Side-chain swaps in a minibinder against thiamine-phosphate synthase

The binder covers a mostly helical patch of thiamine-phosphate synthase, where exposed hydrophobic side chains lie among charged ones. Nothing here rests on measurement; every structure and every effect on binding is predicted.

Target sequence: MQYPDRSAYPDRNAYPDRFYPVVDTLDWVRRLTGLGVGTVQLRAKDLNDGEALQLVSDALEIVKDTPVRLVVNDYWRAAIVAGAKHLHLGQEDLATADVHEIRKAGLTLGLSTHDDAELETALAAEPDYIALGPIFPTTLKAMRFAPQGIPKITEWKQRVGNIPLVAIGGIKLEQAPEIYAAGADSIAVVSDITQNPDPDARVKAWLDQMIEPA

Starting 72-residue binder: SKVDWDQLLDEAKEAKSVDEIIEVVKKFVPGKDAEEYKNKLTKYLKENPVSEKTGKLFAMLFIYDLKYRLKQ

Backbone model:
């Protein structure tokens, strides 16, 4: 697979990238890789360990000779065994995960947070990034949490300091400038891409937004 | 139990085949538990034919399964 030239994008070594799509299939991983996305989360639910291992192994093969940072969601044993480099966990999975093994394997760790208690727990694990959500109403997650709103992004950024902050939940391209201005370092995007009638054009629009003005 | 899981995993990563990984597990894990590991892995791979490379990944995954069952 040929990876597009991204020489015009600022700070391509930042992790996660400012645009951070989250998808649930190998076809989406392949599609986003071909469009030049720098960070992609693979989030597939309800897999057993063997299914997760096969899926993660196949996704790693897709991104193998590219600079794409593949982030595996939830399946930390499969991520370790398959040789993934980046892991994302929610609070429930963090409570049962073997953080010692995750660290020994050298994986980066990103953690979801939804309230003050979860943020304190996540910070104690010394993560490579913190995610805050949902920012706006969304139908893609169970509605256990009220939308956080944009002011919460600024509060979280002050509390996480130099740890990268990812905003997620109900965010569309048109809101991105306000989300970044509030303090988010990265925006995780699901439905604005996966449910868009022209996802290739939408991905390119997200990527173009990151280019510095001439 | 006093299994040196770190050393077991380090040696298993260097093994060249599924059979070699099984022998590493037998070296570190008491006989009954090592036999259960072998039987579970062998049955799984028979039901899910894969390349030797992929089979080694499943063998490694089953070591983690064994580790967490024995630590309870």
């Amino acid at each position: 697979m040929q990876y597009p030239d991204r020489s015009a994008y600022p700070d391509r070594n930042a992790y996660p990238d400012r645009f951070y799509p989250v998808v649930d299939t190998l076809d989406w991983v392949r599609r986003l890789t071909g469009l030049g996305v720098g960070t992609v989360q693979l989030r597939a639910k309800d897999l057993n360990d063997g299914e997760a291992l096969q899926l993660v192994s196949d996704a790693l093969e897709i991104v193998k000779d590219t600079p794409v940072r593949l982030v595996v969601n939830d399946y930390w044993r499969a991520a370790i065994v398959a040789g993934a480099k980046h892991l994302h966990l929610g609070q429930e999975d963090l409570a049962t995960a073997d953080v010692h093994e995750i660290r020994k394997a050298g994986l980066t760790l990103g953690l979801s947070t939804h309230d003050d208690a979860e943020l304190e727990t996540a910070l104690a694990a010394e993560p490579d990034y913190i995610a805050l959500g949902p920012i706006f109403p969304t139908t893609l997650k169970a509605m256990r949490f009220a939308p956080q709103g944009i002011p919460k992004i600024t509060e979280w950024k002050q509390r996480v300091g130099n740890i990268p902050l990812v905003a997620i939940g109900g965010i569309k391209l048109e809101q991105a400038p306000e989300i970044y201005a509030a303090g988010a370092d990265s925006i995780a995007v699901v439905s604005d891409i996966t449910q868009n009638p022209d996802p290739d054009a939408r991905v390119k629009a997200w990527l173009d937004q990151m280019i510095e003005p001439a | 139990s006093k299994v040196d899981w770190d050393q077991l995993l380090d040696e298993a990563k260097e093994a060249k085949s599924v059979d070699e990984i099984i022998e590493v597990v037998k070296k570190f894990v008491p006989g009954k538990d090592a036999e259960e590991y072998k039987n579970k892995l062998t049955k799984y791979l028979k039901e899910n034919p894969v390349s030797e490379k992929t089979g080694k990944l499943f063998a490694m995954l089953f070591i983690y399964d064994l580790k967490y069952r024995l630590k309870q």

The binder's fourth helix runs across the target's Gly50, Leu53, Ile80 and Val81, bordered by Asp49 and Arg77, toward Asp98 and Glu101. Its first helix approaches the target's Lys104. Each mutant is made from and compared with the working design, the best so far, which is initially the starting binder. Swapped residues always belong to the binder.

With Asp10 to Asn and Phe58 to Val introduced, predicted affinity falls. Asp10 only grazes the target's Lys104, whereas Phe58 lies against its Gly50 and Leu53. Glycine leaves room for a broad ring, which valine may be too short to fill. The mutant has no reliable modelled pose, so its contacts are unknown.

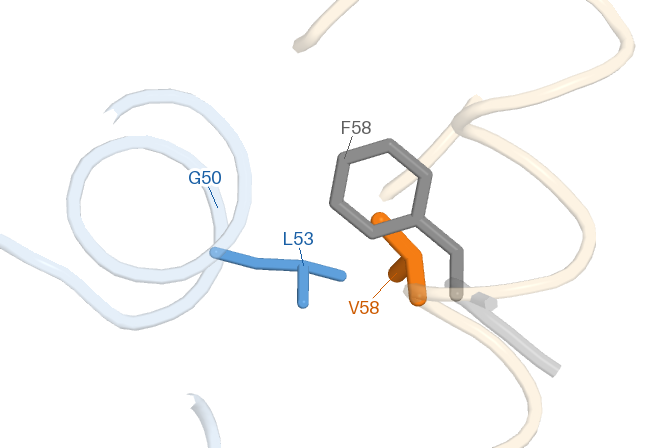
Phe58 to Val beside the target's Gly50 and Leu53, with the old side chain gray, the new one orange and target residues blue. Each close-up shows one of several predicted models, with close polar atoms joined by dashes; the discussion ignores those that don't recur across predictions.

For the mutant with Met60 to Lys and Lys67 to His, the computed strength of binding shrinks. Met60 rests on the target's Val81, and Lys67 forms salt bridges with its Asp98 and Glu101. The model cannot place this mutant with confidence, but a shorter, mostly neutral histidine would be a poor partner for those carboxylates, and Lys60 brings charge to a hydrophobic contact.

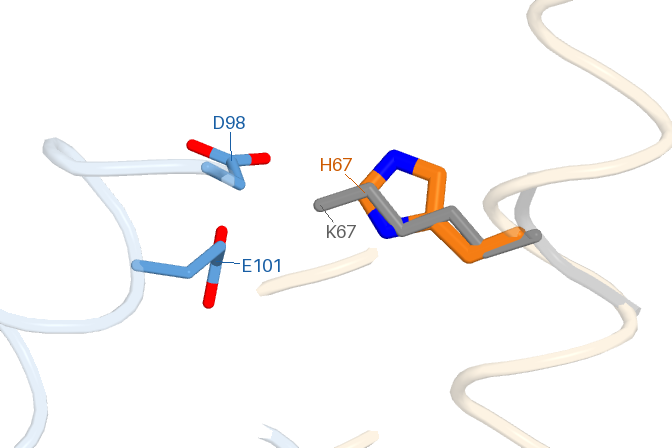
Lys67 to His near the target's Asp98 and Glu101.

The mutant carrying Leu9 to Pro and Leu57 to Val is predicted to bind less tightly than the working design. Leu9 just reaches the target's Glu101, while Leu57 sits on its Leu53 and Val81. No dependable pose emerges. Proline could disrupt the first helix, and valine has less reach than leucine and suits helices less well.

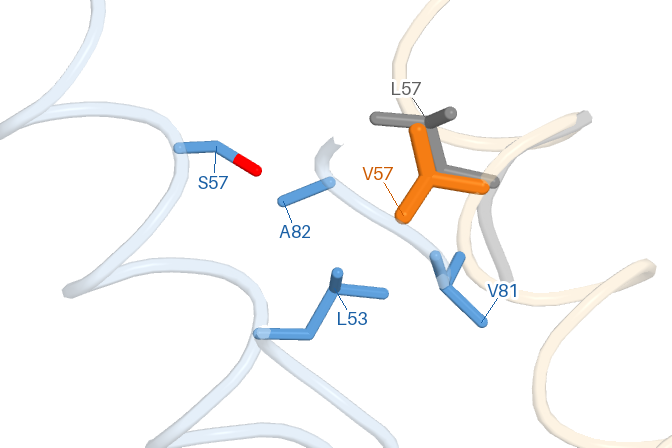
Leu57 to Val, laid onto the earlier design's pose, with the target's Leu53, Ser57, Val81 and Ala82.

The predicted binding call for Met60 to Tyr with Tyr68 to Val is a loss. Tyr68 leans on the target's Trp76, Arg77 and Asp98, and hydrogen-bonds to Asp98. Valine offers no hydrogen-bonding side chain, and a rigid ring at position 60 may fit the target's Val81 less well than flexible methionine. With the pose uncertain, either could be responsible.

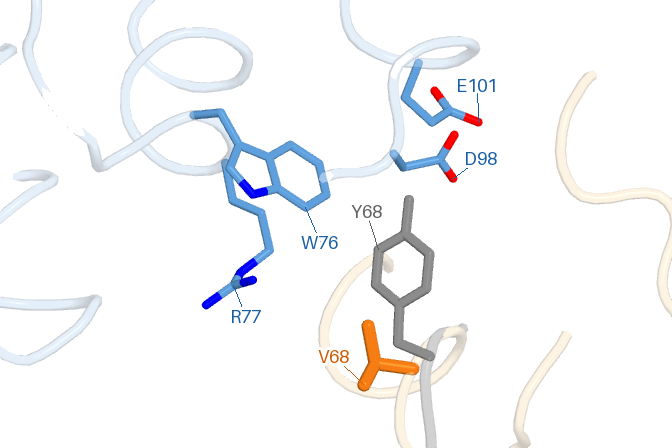
Tyr68 to Val, overlaid on the earlier design's pose, with the target's Trp76, Arg77, Asp98 and Glu101.

The expected consequence of Asp10 to Gly with Leu61 to Phe is greatly weakened binding. Leu61 nestles among the target's Asp49, Leu53, Arg77 and Val81, at the center of the patch. The mutant finds no convincing placement. Phenylalanine may crowd this site, while glycine may loosen the first helix.

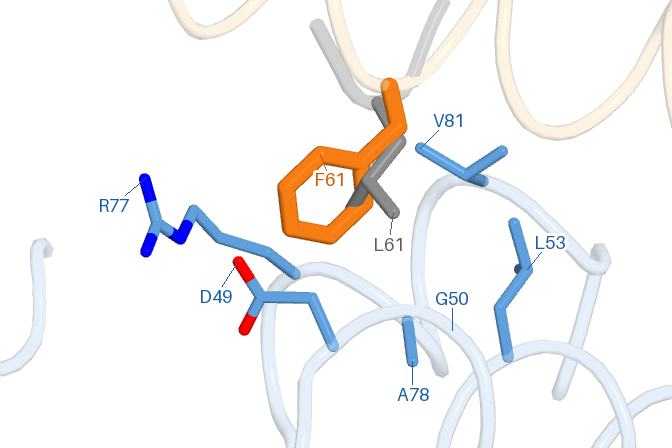
Leu61 to Phe among the target's Asp49, Leu53, Arg77 and Val81.

With Asp6 to Glu and Leu9 to Glu in place, modelled affinity drops. Asp6 forms a salt bridge with the target's Lys104 but also lies near its like-charged Glu101, which Leu9 brushes. Although the new contacts cannot be assigned, a longer acid and an added one could increase repulsion from Glu101.

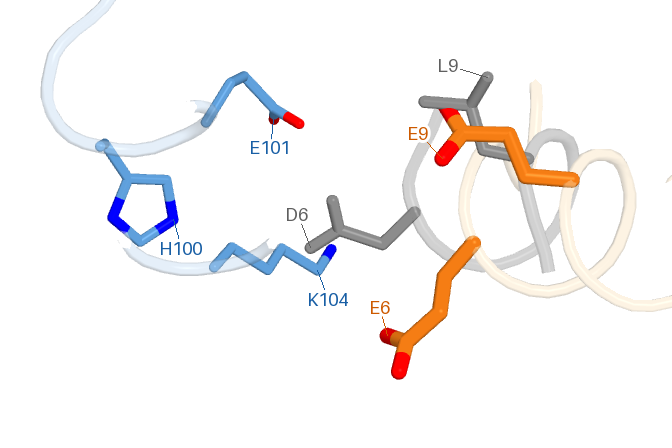
Asp6 to Glu and Leu9 to Glu near the target's His100, Glu101 and Lys104.

For Leu9 to Ile with Leu61 to Asn, predicted binding strength shrinks sharply, and the model settles on no trustworthy pose. The swap at position 9 is conservative and peripheral. Asparagine at position 61 is the likelier cause, since it would press a polar amide against the target's Leu53 and Val81, where leucine supplies a hydrophobic surface.

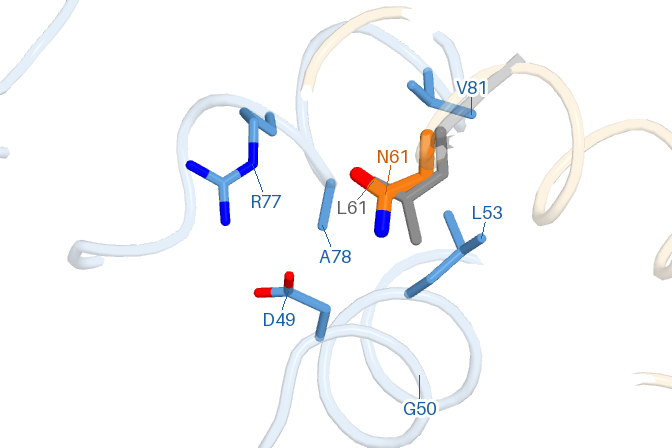
Leu61 to Asn among the target's Asp49, Leu53, Arg77 and Val81.

The complex with Leu9 to His and Tyr64 to His is computed to be less tight than that of the working design. Tyr64 spans the target's Arg77, Ile80, Val81 and Glu101, and hydrogen-bonds to Glu101. The smaller, more polar histidine would probably cover less of this surface, but the pose is unresolved and His9 may contribute.

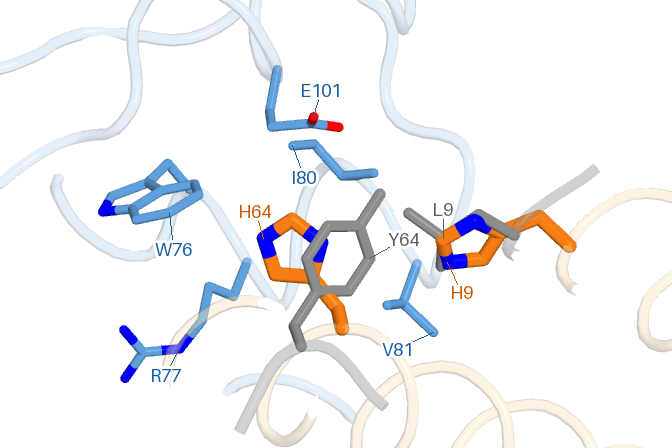
Tyr64 to His and Leu9 to His with the target's Arg77, Ile80, Val81 and Glu101.

The call for Thr54 to Gln with Leu57 to Phe is a predicted loss of binding. The binder's Thr54 scarcely meets the target's Gln54, so there is little contact to lose there. A ring at position 57 may fit awkwardly against the target's Leu53 and Val81, though no firm pose is available to show this.

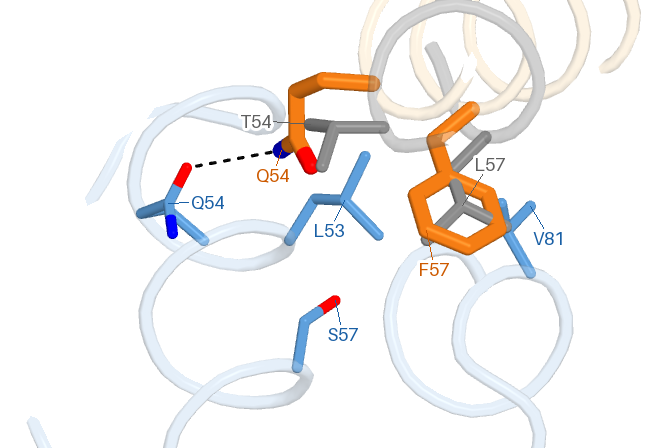
Leu57 to Phe and Thr54 to Gln beside the target's Leu53, Gln54, Ser57 and Val81.

The modelled consequence of Leu57 to Lys with Asp65 to Gln is strengthened binding. Lys57 gives up leucine's contact with the target's Leu53 but still lies on Val81, as its slender hydrocarbon stem allows. Asp65 has no steady partner, whereas Gln65 hydrogen-bonds to the target's Asp49; replacing an acid with a neutral donor plausibly suits that carboxylate, although neither swap is tested alone. Elsewhere, Asp6 gains a hydrogen bond to the target's His100, and Tyr68 loses its packing on Trp76 and Arg77 and its bond to Asp98. Both swaps enter the working design.

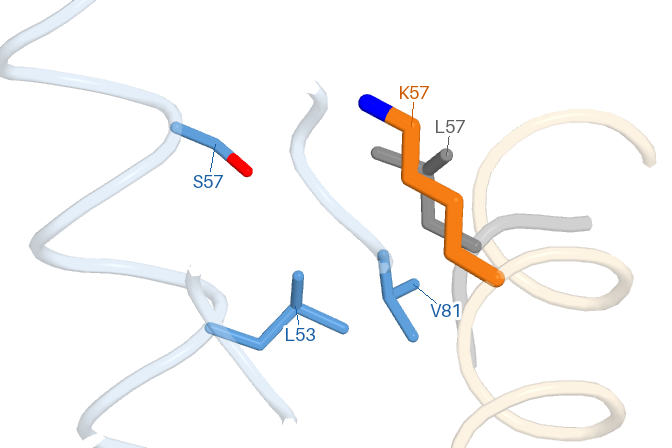
Leu57 to Lys beside the target's Leu53, Ser57 and Val81.

With Asp6 to Tyr and Leu61 to Val introduced, expected affinity falls steeply. In the working design, Asp6 engages the target's His100 and Lys104, and Leu61 packs against its Asp49 and Leu53. The mutant cannot be positioned reliably. Tyrosine cannot keep the salt bridge, and valine may leave a gap in the middle of the interface.

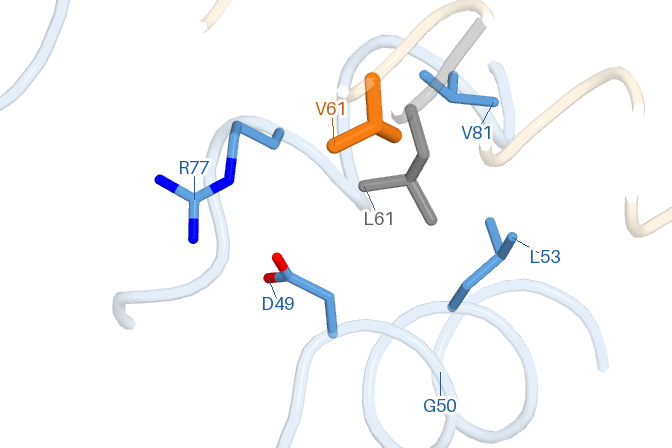
Leu61 to Val among the target's Asp49, Leu53, Arg77 and Val81.

For Tyr44 to Val with Leu61 to Phe, computed binding strength declines greatly, again without a credible pose. Tyr44, in the third helix, only skims the target's Gly50, though it may support the binder's fold. Phe61 has now accompanied a large loss with two different partner swaps, which suggests that the ring fits poorly.

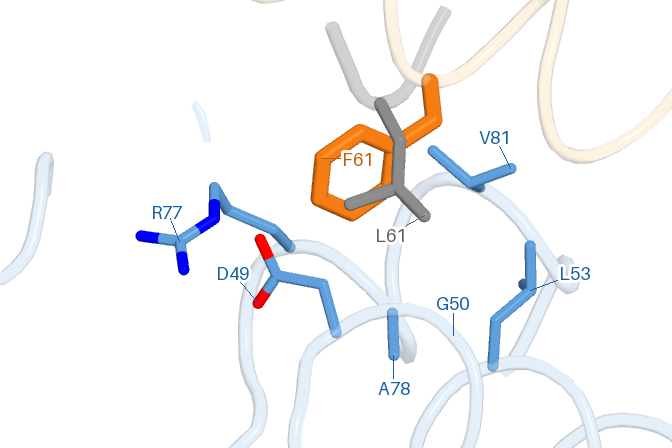
Leu61 to Phe with the target's Asp49, Gly50, Leu53, Arg77, Ala78 and Val81.

The Tyr68 to Thr mutant is predicted to bind far more tightly than the working design. Tyr68 by now has no steady contact with the target, whereas Thr68 hydrogen-bonds to its Arg77, and Gln65 additionally packs against its Asp49. A hydroxyl close to the backbone appears well placed for the arginine. The similarly shaped valine tried earlier lacks that group, although it came with another swap and in a different background. Thr68 is carried forward.

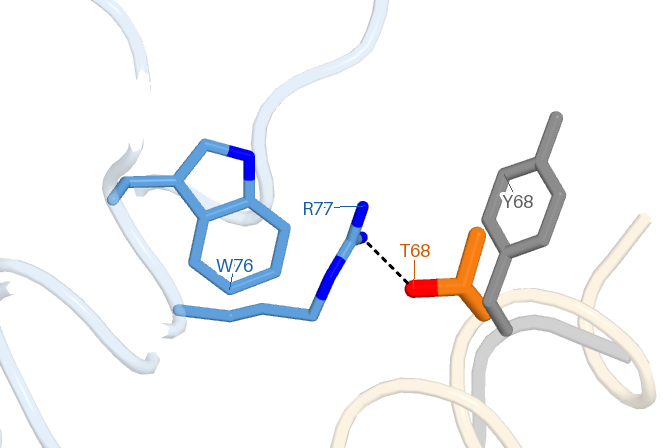
Tyr68 to Thr beside the target's Trp76 and Arg77.

The binding call for Met60 to Leu with Thr68 to Asn is a large predicted loss. Leu60 keeps only faint contact with the target's Val81, on which methionine packs. Asn68 loses the hydrogen bond to the target's Arg77 and merely brushes its Thr96. Both contacts erode together, suggesting that reach and geometry matter even between chemically similar residues.

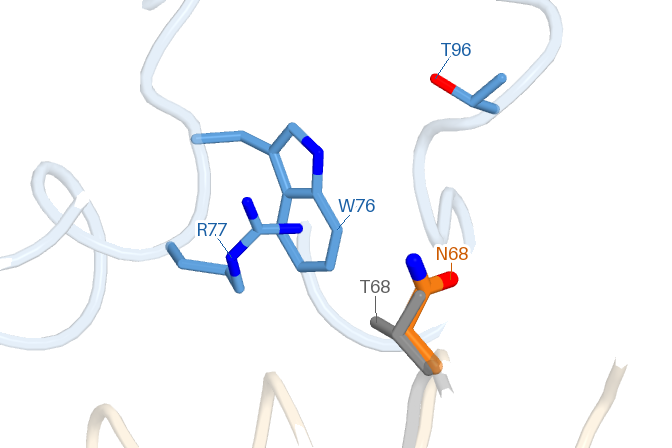
Thr68 to Asn with the target's Trp76, Arg77 and Thr96.

The computed consequence of Gln7 to Lys with Leu9 to Ile is stronger binding. Neither residue at position 7 holds a steady target contact, and Ile9 grazes the target's Glu101 and Lys104 just as leucine does, so the contacts do not explain the gain. Both swaps join the working design. The result also supports Asn61 as the main liability in the earlier Ile9 mutant.

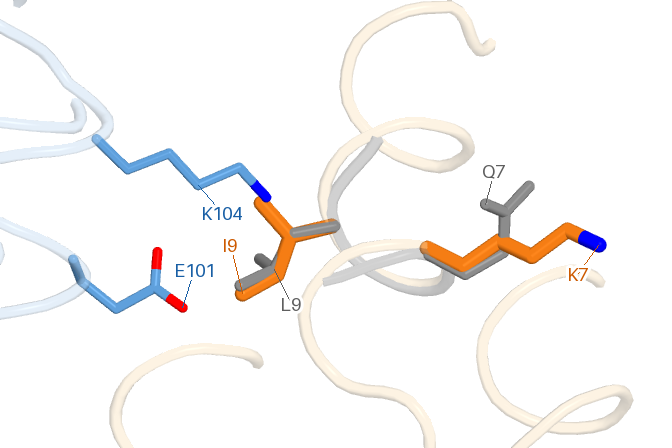
Leu9 to Ile and Gln7 to Lys near the target's Glu101 and Lys104.

With Tyr64 to Glu introduced, predicted affinity plunges and no secure pose remains. Tyr64 covers the target's Arg77, Ile80, Val81 and Glu101. Glutamate removes the ring from that surface and would bring a negative charge near Glu101, apparently outweighing any attraction to Arg77. As the only swap, it shows that this position matters in its own right.

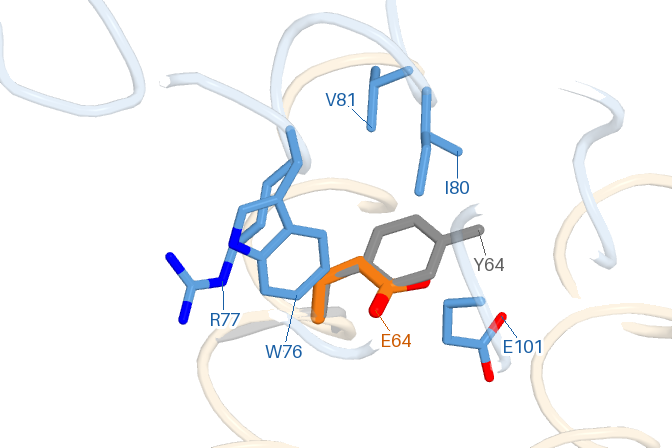
Tyr64 to Glu, laid onto the earlier design's pose, with the target's Trp76, Arg77, Ile80, Val81 and Glu101.

The best design overall carries Gln7 to Lys, Leu9 to Ile, Leu57 to Lys, Asp65 to Gln and Tyr68 to Thr. It is predicted to bind far better than the starting binder, and its interface is modelled with confidence.

Final sequence: SKVDWDKLIDEAKEAKSVDEIIEVVKKFVPGKDAEEYKNKLTKYLKENPVSEKTGKKFAMLFIYQLKTRLKQ

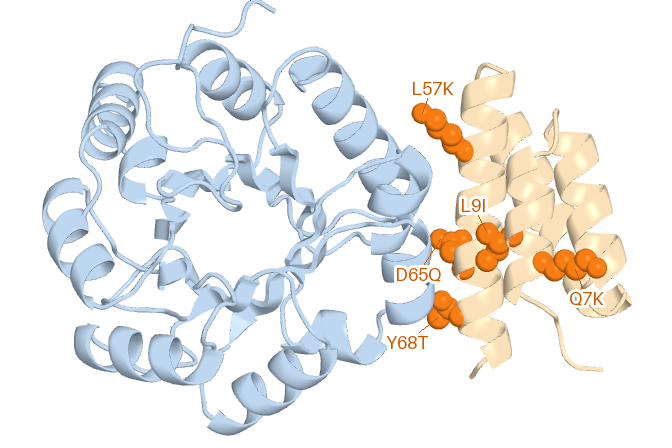
The final complex, with the target pale blue, the binder pale orange and side chains that differ from the start as orange spheres.

Against this target, the predictions favor a hydrophobic core on the binder's fourth helix: Phe58 over the target's Gly50 and Leu53, Met60 on Val81, Leu61 between Leu53 and Val81, and Tyr64 across Arg77, Ile80, Val81 and Glu101. Position 57 accommodates a long, flexible lysine against Val81. Around this core, they favor polar partners matched to the target's charges: the binder's Gln65 for Asp49, Thr68 for Arg77, Lys67 for Asp98 and Glu101, and Asp6 and Asp10 for Lys104, with Asp6 also bonding to His100.

The predictions disfavor a larger, smaller or polar replacement for Leu61, loss of the Tyr64 ring, and added negative charge near the target's Glu101. Among these preferences, only Thr68 and the cost of Glu64 rest on single swaps; the others are inferred from paired swaps and modelled contacts.